# Editing a nanobody against a Streptomyces mirabilis cysteine hydrolase family protein

Target sequence: MLLIDTVNDVFSEAGKAYRVYKEEFERIGILENLKTLLARAREQGCPVFHAPMSYTESDYTTWKHVSGVHHEMFDNRLFAEGSWGAHFHPDLAPADGEIVIAPHKNIDVLANTDLEVQMRQQDVEYIAVTGMVGTMCVESTARSCMEHGFHVTTSRTRQQPSADALHTTP

Starting nanobody (VHH): QVQLVESGGGLVQAGGSLRLSCAASGSISIISFLGWYRQAPGKQRDFLAVIEANGETYYADSVKGRFTISRDNAKNTAYLQMNSLKVEDTAVYYCAAHSGYYDIDYYWGQGTQVTVSS

This is the structural model for those sequences.
């Protein structure tokens, strides 16, 4: 199970991105769905991967090629290294034996991180790609994982998987 | 390891005030965050407020303007001043801390009961 951007800026009230996605959270119940899926993955002994986005002061100040999506994140200082906003939501925080991958800087979590190495070292063939945002980081990462030869559980049901839809089977 | 001890809970009438304290102790060099959460029976744990080491504060909308978080870094203690209390504020109040950027663990207190009577 892969959890993308399950940090306070996205998932906690007063998080810098929370208000942008609040209506979607409440309509879909994303937090409750992720908590349920995470609990089931842990009960089944499935590998769990946590993919945080994080930016340093150097990232904010030295990037010469800032895309539209990075502009919004940089102007508001989302995911600032060392801030409460960049830390995991307490109900989705990593447990012992779960893997925290290197912080991603771009939308595709597979690109320029250790995610693929970590998945291969756990003999992962099937990956459930979850978290936020469904149309951005989750969709892009799911597509990239499929191109790299994983069996990907994607939301043909809008990236809001039920417990039955996200079973990873060895 | 970090230990958190909450105090200041109790019974109060609606419209009243309480001040909660959370004292942090243990093997810590810097507490990055001190925060307050609450859980009513049969409900999920709700975020209320957090204060960073630099003094920046964040509040849930439901308590903004009524609750004030502060910290005393010399004592490693956070405070939650709760004013204009409502019956809906009845819950167990938990302190949470995070000791450093690279420490991904949340540290929790045992909770203190706040009961608001009409």

The site consists mostly of loops and centers on target W84, H87 and P90, which the binder covers with both CDR and framework residues. Numbering is sequential along each chain, not an antibody scheme, and residues belong to the binder unless marked as the target's. All structures and binding changes here are computed predictions, unconfirmed by measurement.

## I104S

I104, in CDR3, rests on target P94. With serine introduced, predicted affinity rises over the starting design, and the edit is kept. S104 touches target F88 as well as P94, and Y106 also reaches target F88. The smaller side chain may let the loop settle closer.

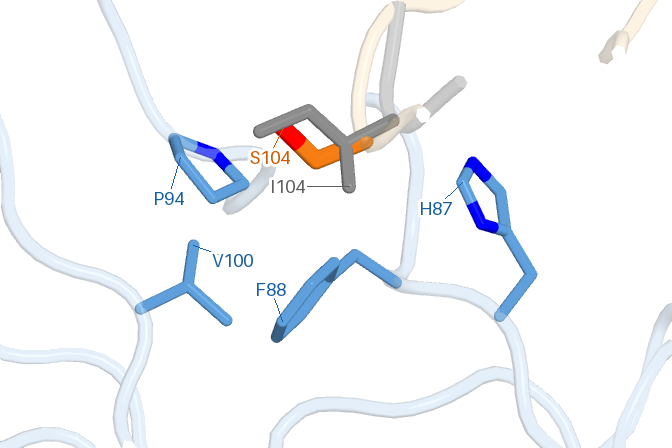
I104S beside target H87, F88, P94 and V100, with the old side chain gray, the new one orange and target residues blue. Here and below, any dashes link polar atoms that lie close in one sampled model; the text goes by what most predictions agree on, which may be fewer bonds.

## Y59F

Y59, in CDR2, only grazes target A14. Relative to the best design so far, Y59F seems to leave predicted complex formation unaffected, and it is not kept. F59 makes the same faint contact, while Y58 settles against target W84. The hydroxyl probably contributes little.

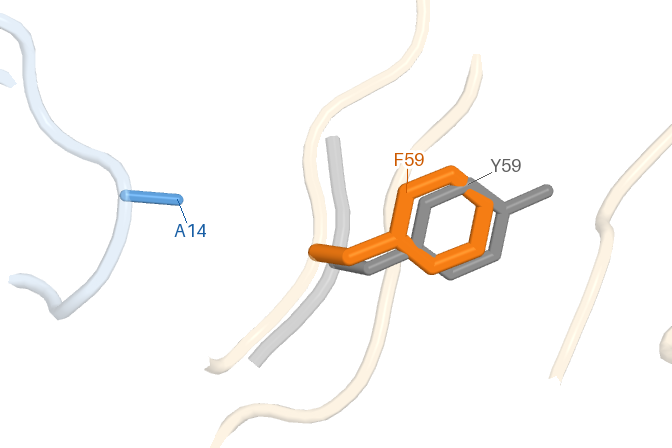
Y59F beside target A14.

## H98L

H98, in CDR3, lies against target H87 and hydrogen-bonds to it. H98L is predicted to make the binder neither tighter nor looser, so histidine stays. Leucine keeps the packing without the hydrogen bond, suggesting that filling this space matters more than polarity.

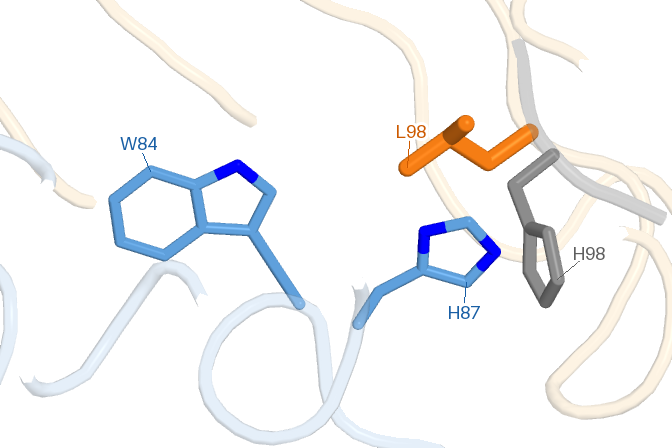
H98L with target W84 and H87.

## Y101S

Y101, in CDR3, touches target E81 and forms a hydrogen bond with it. With serine in its place, computed affinity rises, and the edit is carried forward. S101 merely brushes target H87, but neighboring Y102 now meets target P52 and hydrogen-bonds to the backbone of target A86. Removing one ring may free the next to find a better seat.

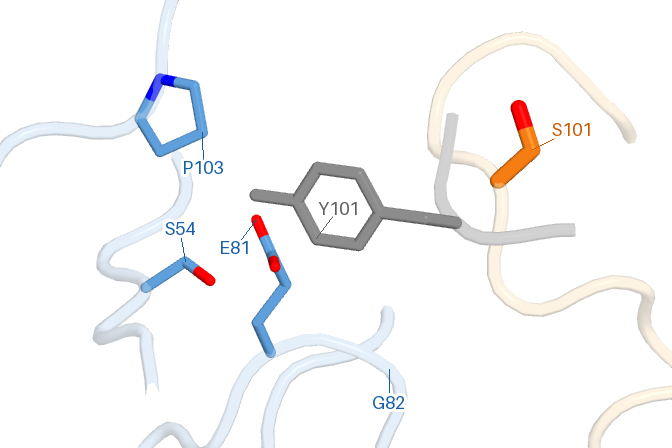
Y101S with target S54, E81, G82 and P103.

## E52Y, G100F and S101E

E52, in CDR2, contacts target S83 and W84 and hydrogen-bonds to the latter's backbone. G100 and S101 skim target H87. Together, the edits seem to strongly disfavor modelled complex formation and are dropped. The mutant cannot be placed reliably on the target, so crowding by the two new rings is only a guess.

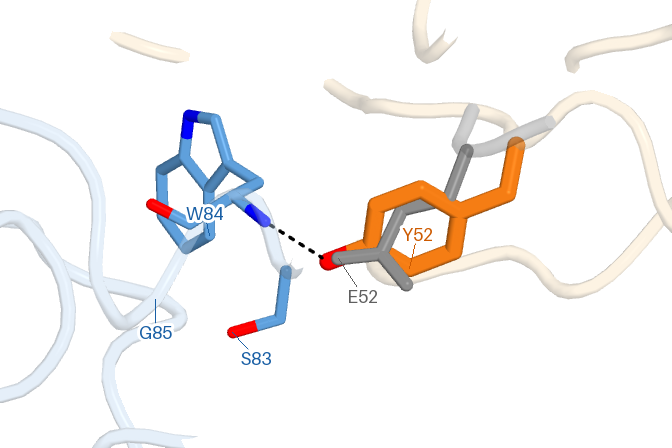
E52Y with target S83, W84 and G85.

## E52H, G100T and Y106R

E52 bonds to the backbone of target W84, and G100 grazes target H87. Y106, in CDR3, lies on target H87 and P90 and hydrogen-bonds to target N8 and the F88 backbone. This mutant is expected to be a far looser binder and is discarded. No dependable binding arrangement emerges. Replacing two hydrogen-bonding side chains is a plausible cause, though no edit is isolated.

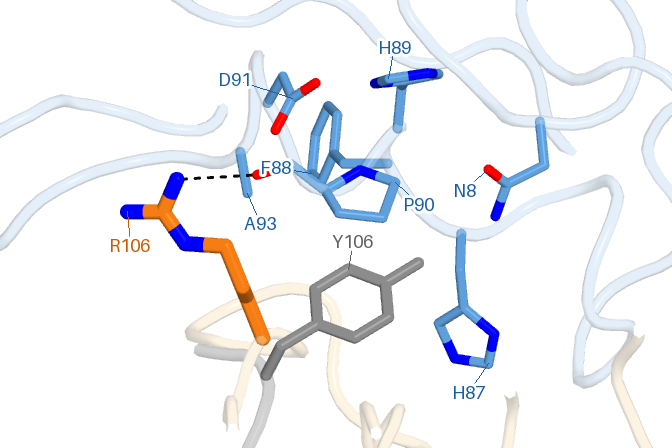
Y106R with target N8, H87, F88, H89, P90, D91 and A93.

## F33I

F33, in CDR1, spans target W84 and H87. With isoleucine introduced, predicted affinity holds steady, and the edit is not adopted. I33 retains only target W84. The S101 backbone gains a hydrogen bond to target H87 while H98 and Y102 lose theirs to the target, so the changes may cancel.

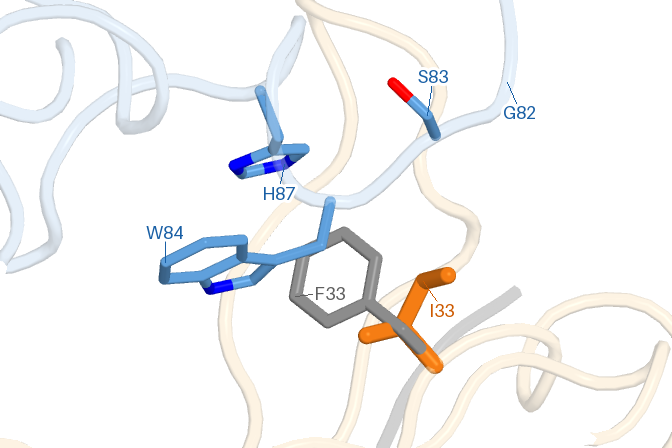
F33I with target G82, S83, W84 and H87.

## F33L, Y59W and S101A

F33 covers target W84 and H87, whereas Y59 and S101 lightly touch target A14 and H87, respectively. Relative to the best design so far, these edits seem to disfavor predicted binding sharply, and none is kept. The new residues make similar contacts, but H98 loses its hydrogen bond, and framework F47 and A60 leave target E13. The contacts do not readily explain so large a drop.

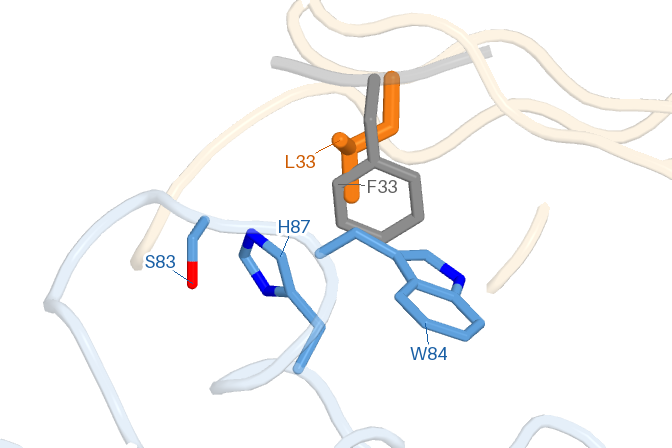
F33L with target S83, W84 and H87.

## F33I, Y58K and H98L

F33 and CDR2 residue Y58 both lean on target W84, while F33 and H98 meet target H87. The combination is predicted to make a tighter binder and becomes the best design so far. I33 now contacts target S83 and W84, K58 target A14 and W84, and L98 target H87. Framework Y37 gains a hydrogen bond to target W84, as do the S99 and S101 backbones to target H87.

Lysine's long aliphatic stem can lie along a tryptophan ring, which may help. F33I and H98L are each neutral alone, so the gain could come from Y58K or from the edits acting together.

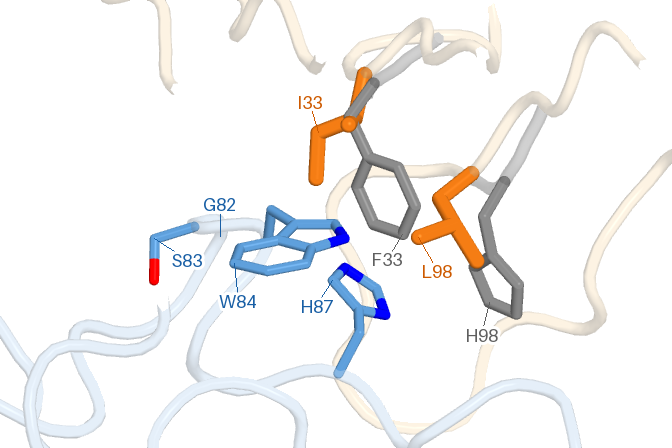
F33I and H98L with target G82, S83, W84 and H87.

## V50I, E52Y and Y102W

In CDR2, V50 touches target W84 and E52 bonds to its backbone. Y102 sits on target P52, V100 and P103. With these edits, computed affinity falls steeply, and they are dropped. The mutant's position on the target is uncertain. Every mutant replacing E52 shares this behavior, which hints that the glutamate matters, although it never changes alone.

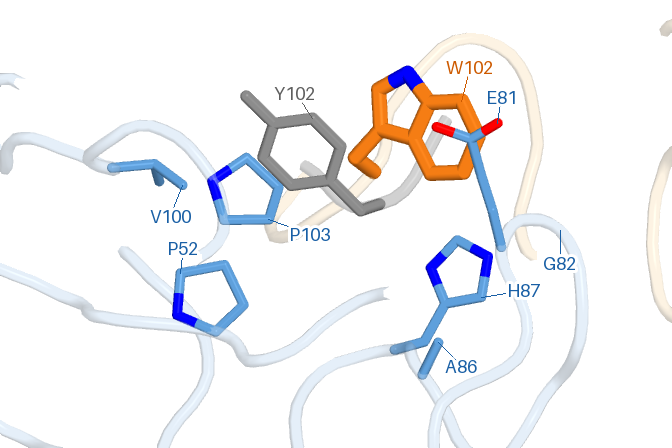
Y102W, laid onto the earlier design's pose, with target P52, E81, G82, A86, H87, V100 and P103.

## S32T

S32, in CDR1, just reaches target G82. S32T seems to leave modelled complex formation unchanged, so serine stays. T32 makes no lasting target contact, and its extra methyl group probably has nothing to grip.

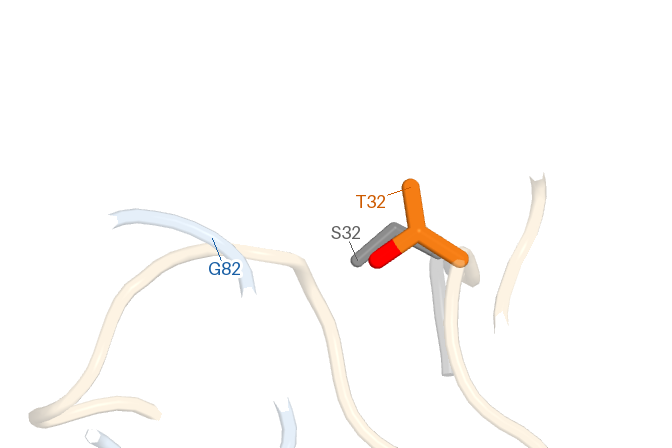
S32T near target G82.

## L98G

L98 presses against target H87. L98G is predicted to make the binder far looser and is rejected. Glycine has no stable contact with the target, and the S99 backbone loses its hydrogen bond to target H87. Since histidine and leucine both serve here, the likely cause is an empty space or a floppier CDR3.

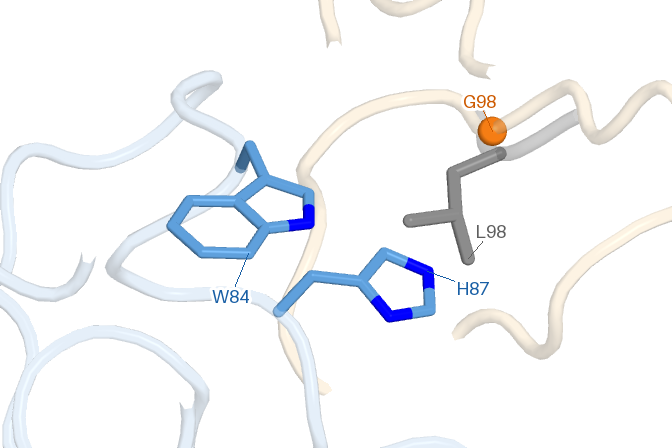
L98G with target W84 and H87.

## S32T, G100S and Y102I

S32 and G100 brush target G82, G100 also skims target H87, and Y102 covers target P52, V100 and P103. With all three edits, expected affinity holds steady, and the best design so far stands. T32 and S100 remain peripheral, while I102 keeps both target prolines. A branched hydrophobic side chain may be enough for this patch.

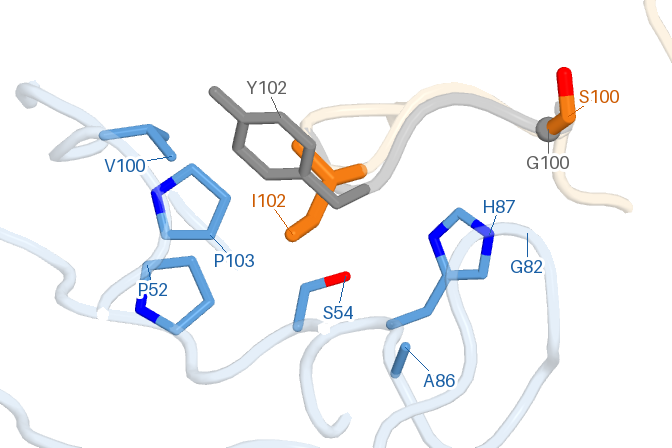
Y102I and G100S with target P52, S54, G82, A86, H87, V100 and P103.

## G100V, Y102S and S104E

G100 and S104 hardly touch target H87, while Y102 occupies the patch around target P52. The edits seem to disfavor computed complex formation and are not kept. E104 reaches target F88, but S102 leaves the patch, and Y37 and S101 lose their hydrogen bonds to the target. Lost hydrophobic packing is a reasonable explanation, though the other edits may contribute.

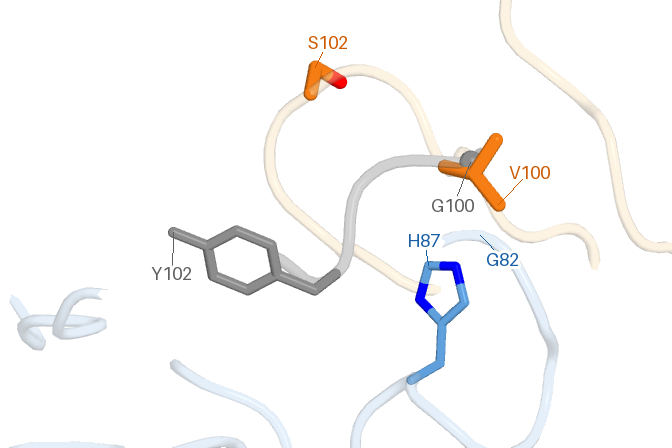
Y102S and G100V with target G82 and H87, the old binder laid onto the new pose.

## I33G

I33 lies against target S83 and W84. I33G is predicted to give a looser binder, so isoleucine stays. G33 holds no target contact, and the S101 backbone bond to target H87 disappears. L98 now touches target W84, apparently too little to replace the missing bulk.

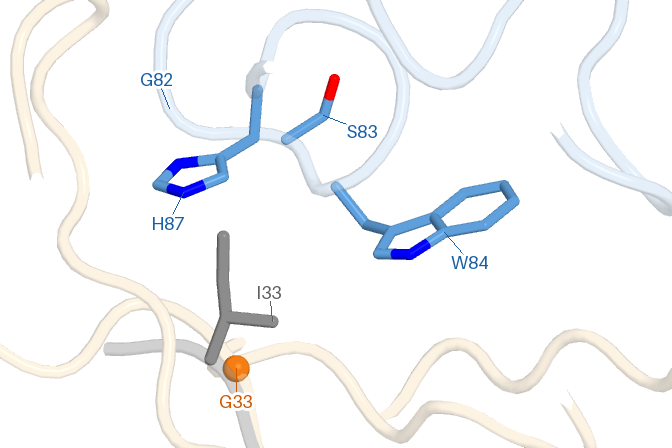
I33G with target G82, S83, W84 and H87.

## I33V, S99Y and Y106E

I33 contacts target S83 and W84, and the S99 backbone bonds to target H87. Y106 rests on target F88 and P90, hydrogen-bonding to target N8 and the F88 backbone. With these edits, modelled affinity falls sharply, and they are discarded. V33 keeps only target W84, and the hydrogen bonds at 99 and 106 vanish. Glutamate probably suits the largely nonpolar seat of Y106 poorly, but its share of the loss is unknown.

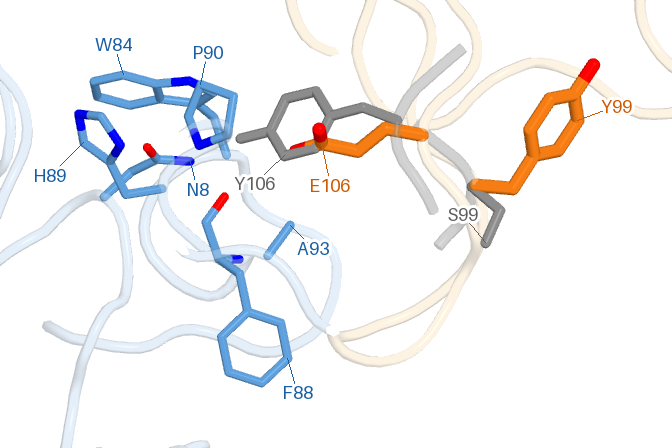
Y106E and S99Y with target N8, W84, F88, H89, P90 and A93.

## Y59R, Y102S and Y106I

Y59 grazes target A14, Y102 covers the patch at target P52, and Y106 bonds to target N8 and F88. Relative to the best design so far, the edits seem to strongly disfavor predicted binding and are dropped. R59 stays marginal and S102 loses contact. I106 touches target H87 and P90 but forms no hydrogen bonds. Weakening two CDR3 footholds at once likely explains the drop.

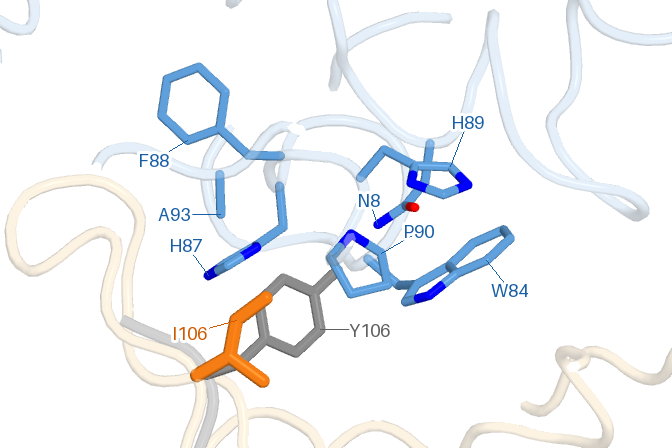
Y106I with target N8, W84, H87, F88, H89, P90 and A93.

## The final design: F33I, Y58K, H98L, Y101S and I104S

The best design overall: QVQLVESGGGLVQAGGSLRLSCAASGSISIISILGWYRQAPGKQRDFLAVIEANGETKYADSVKGRFTISRDNAKNTAYLQMNSLKVEDTAVYYCAALSGSYDSDYYWGQGTQVTVSS

It is predicted to bind far better than the start, with a confidently modelled interface.

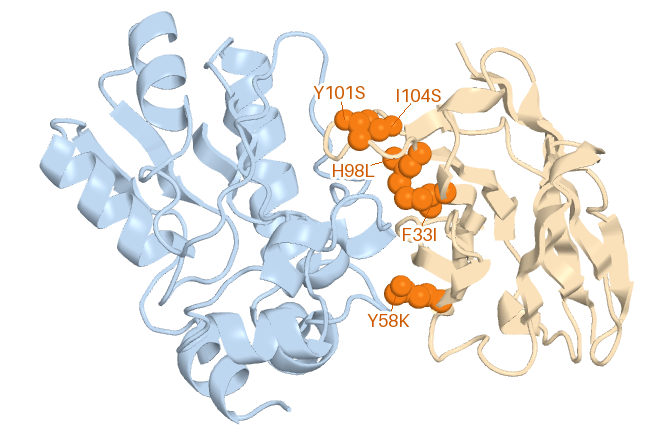
The final complex, with the target pale blue, the binder pale orange and side chains that differ from the start as orange spheres.

The predictions favor nonpolar packing around target W84 and H87, supplied by I33, F47, V50, the stem of K58 and L98. They also favor a hydrophobic side chain at 102 and small serines at 101 and 104. E52 and Y106 combine packing with hydrogen bonds and appear worth preserving, although neither is tested alone. The framework completes the interface, with Y37 and W108 on target P90 and salt bridges from R45 to target D91 and from D61 to target R19.

The predictions argue against glycine at 33 or 98 and, less certainly, against serine at 102 or replacing E52 or Y106.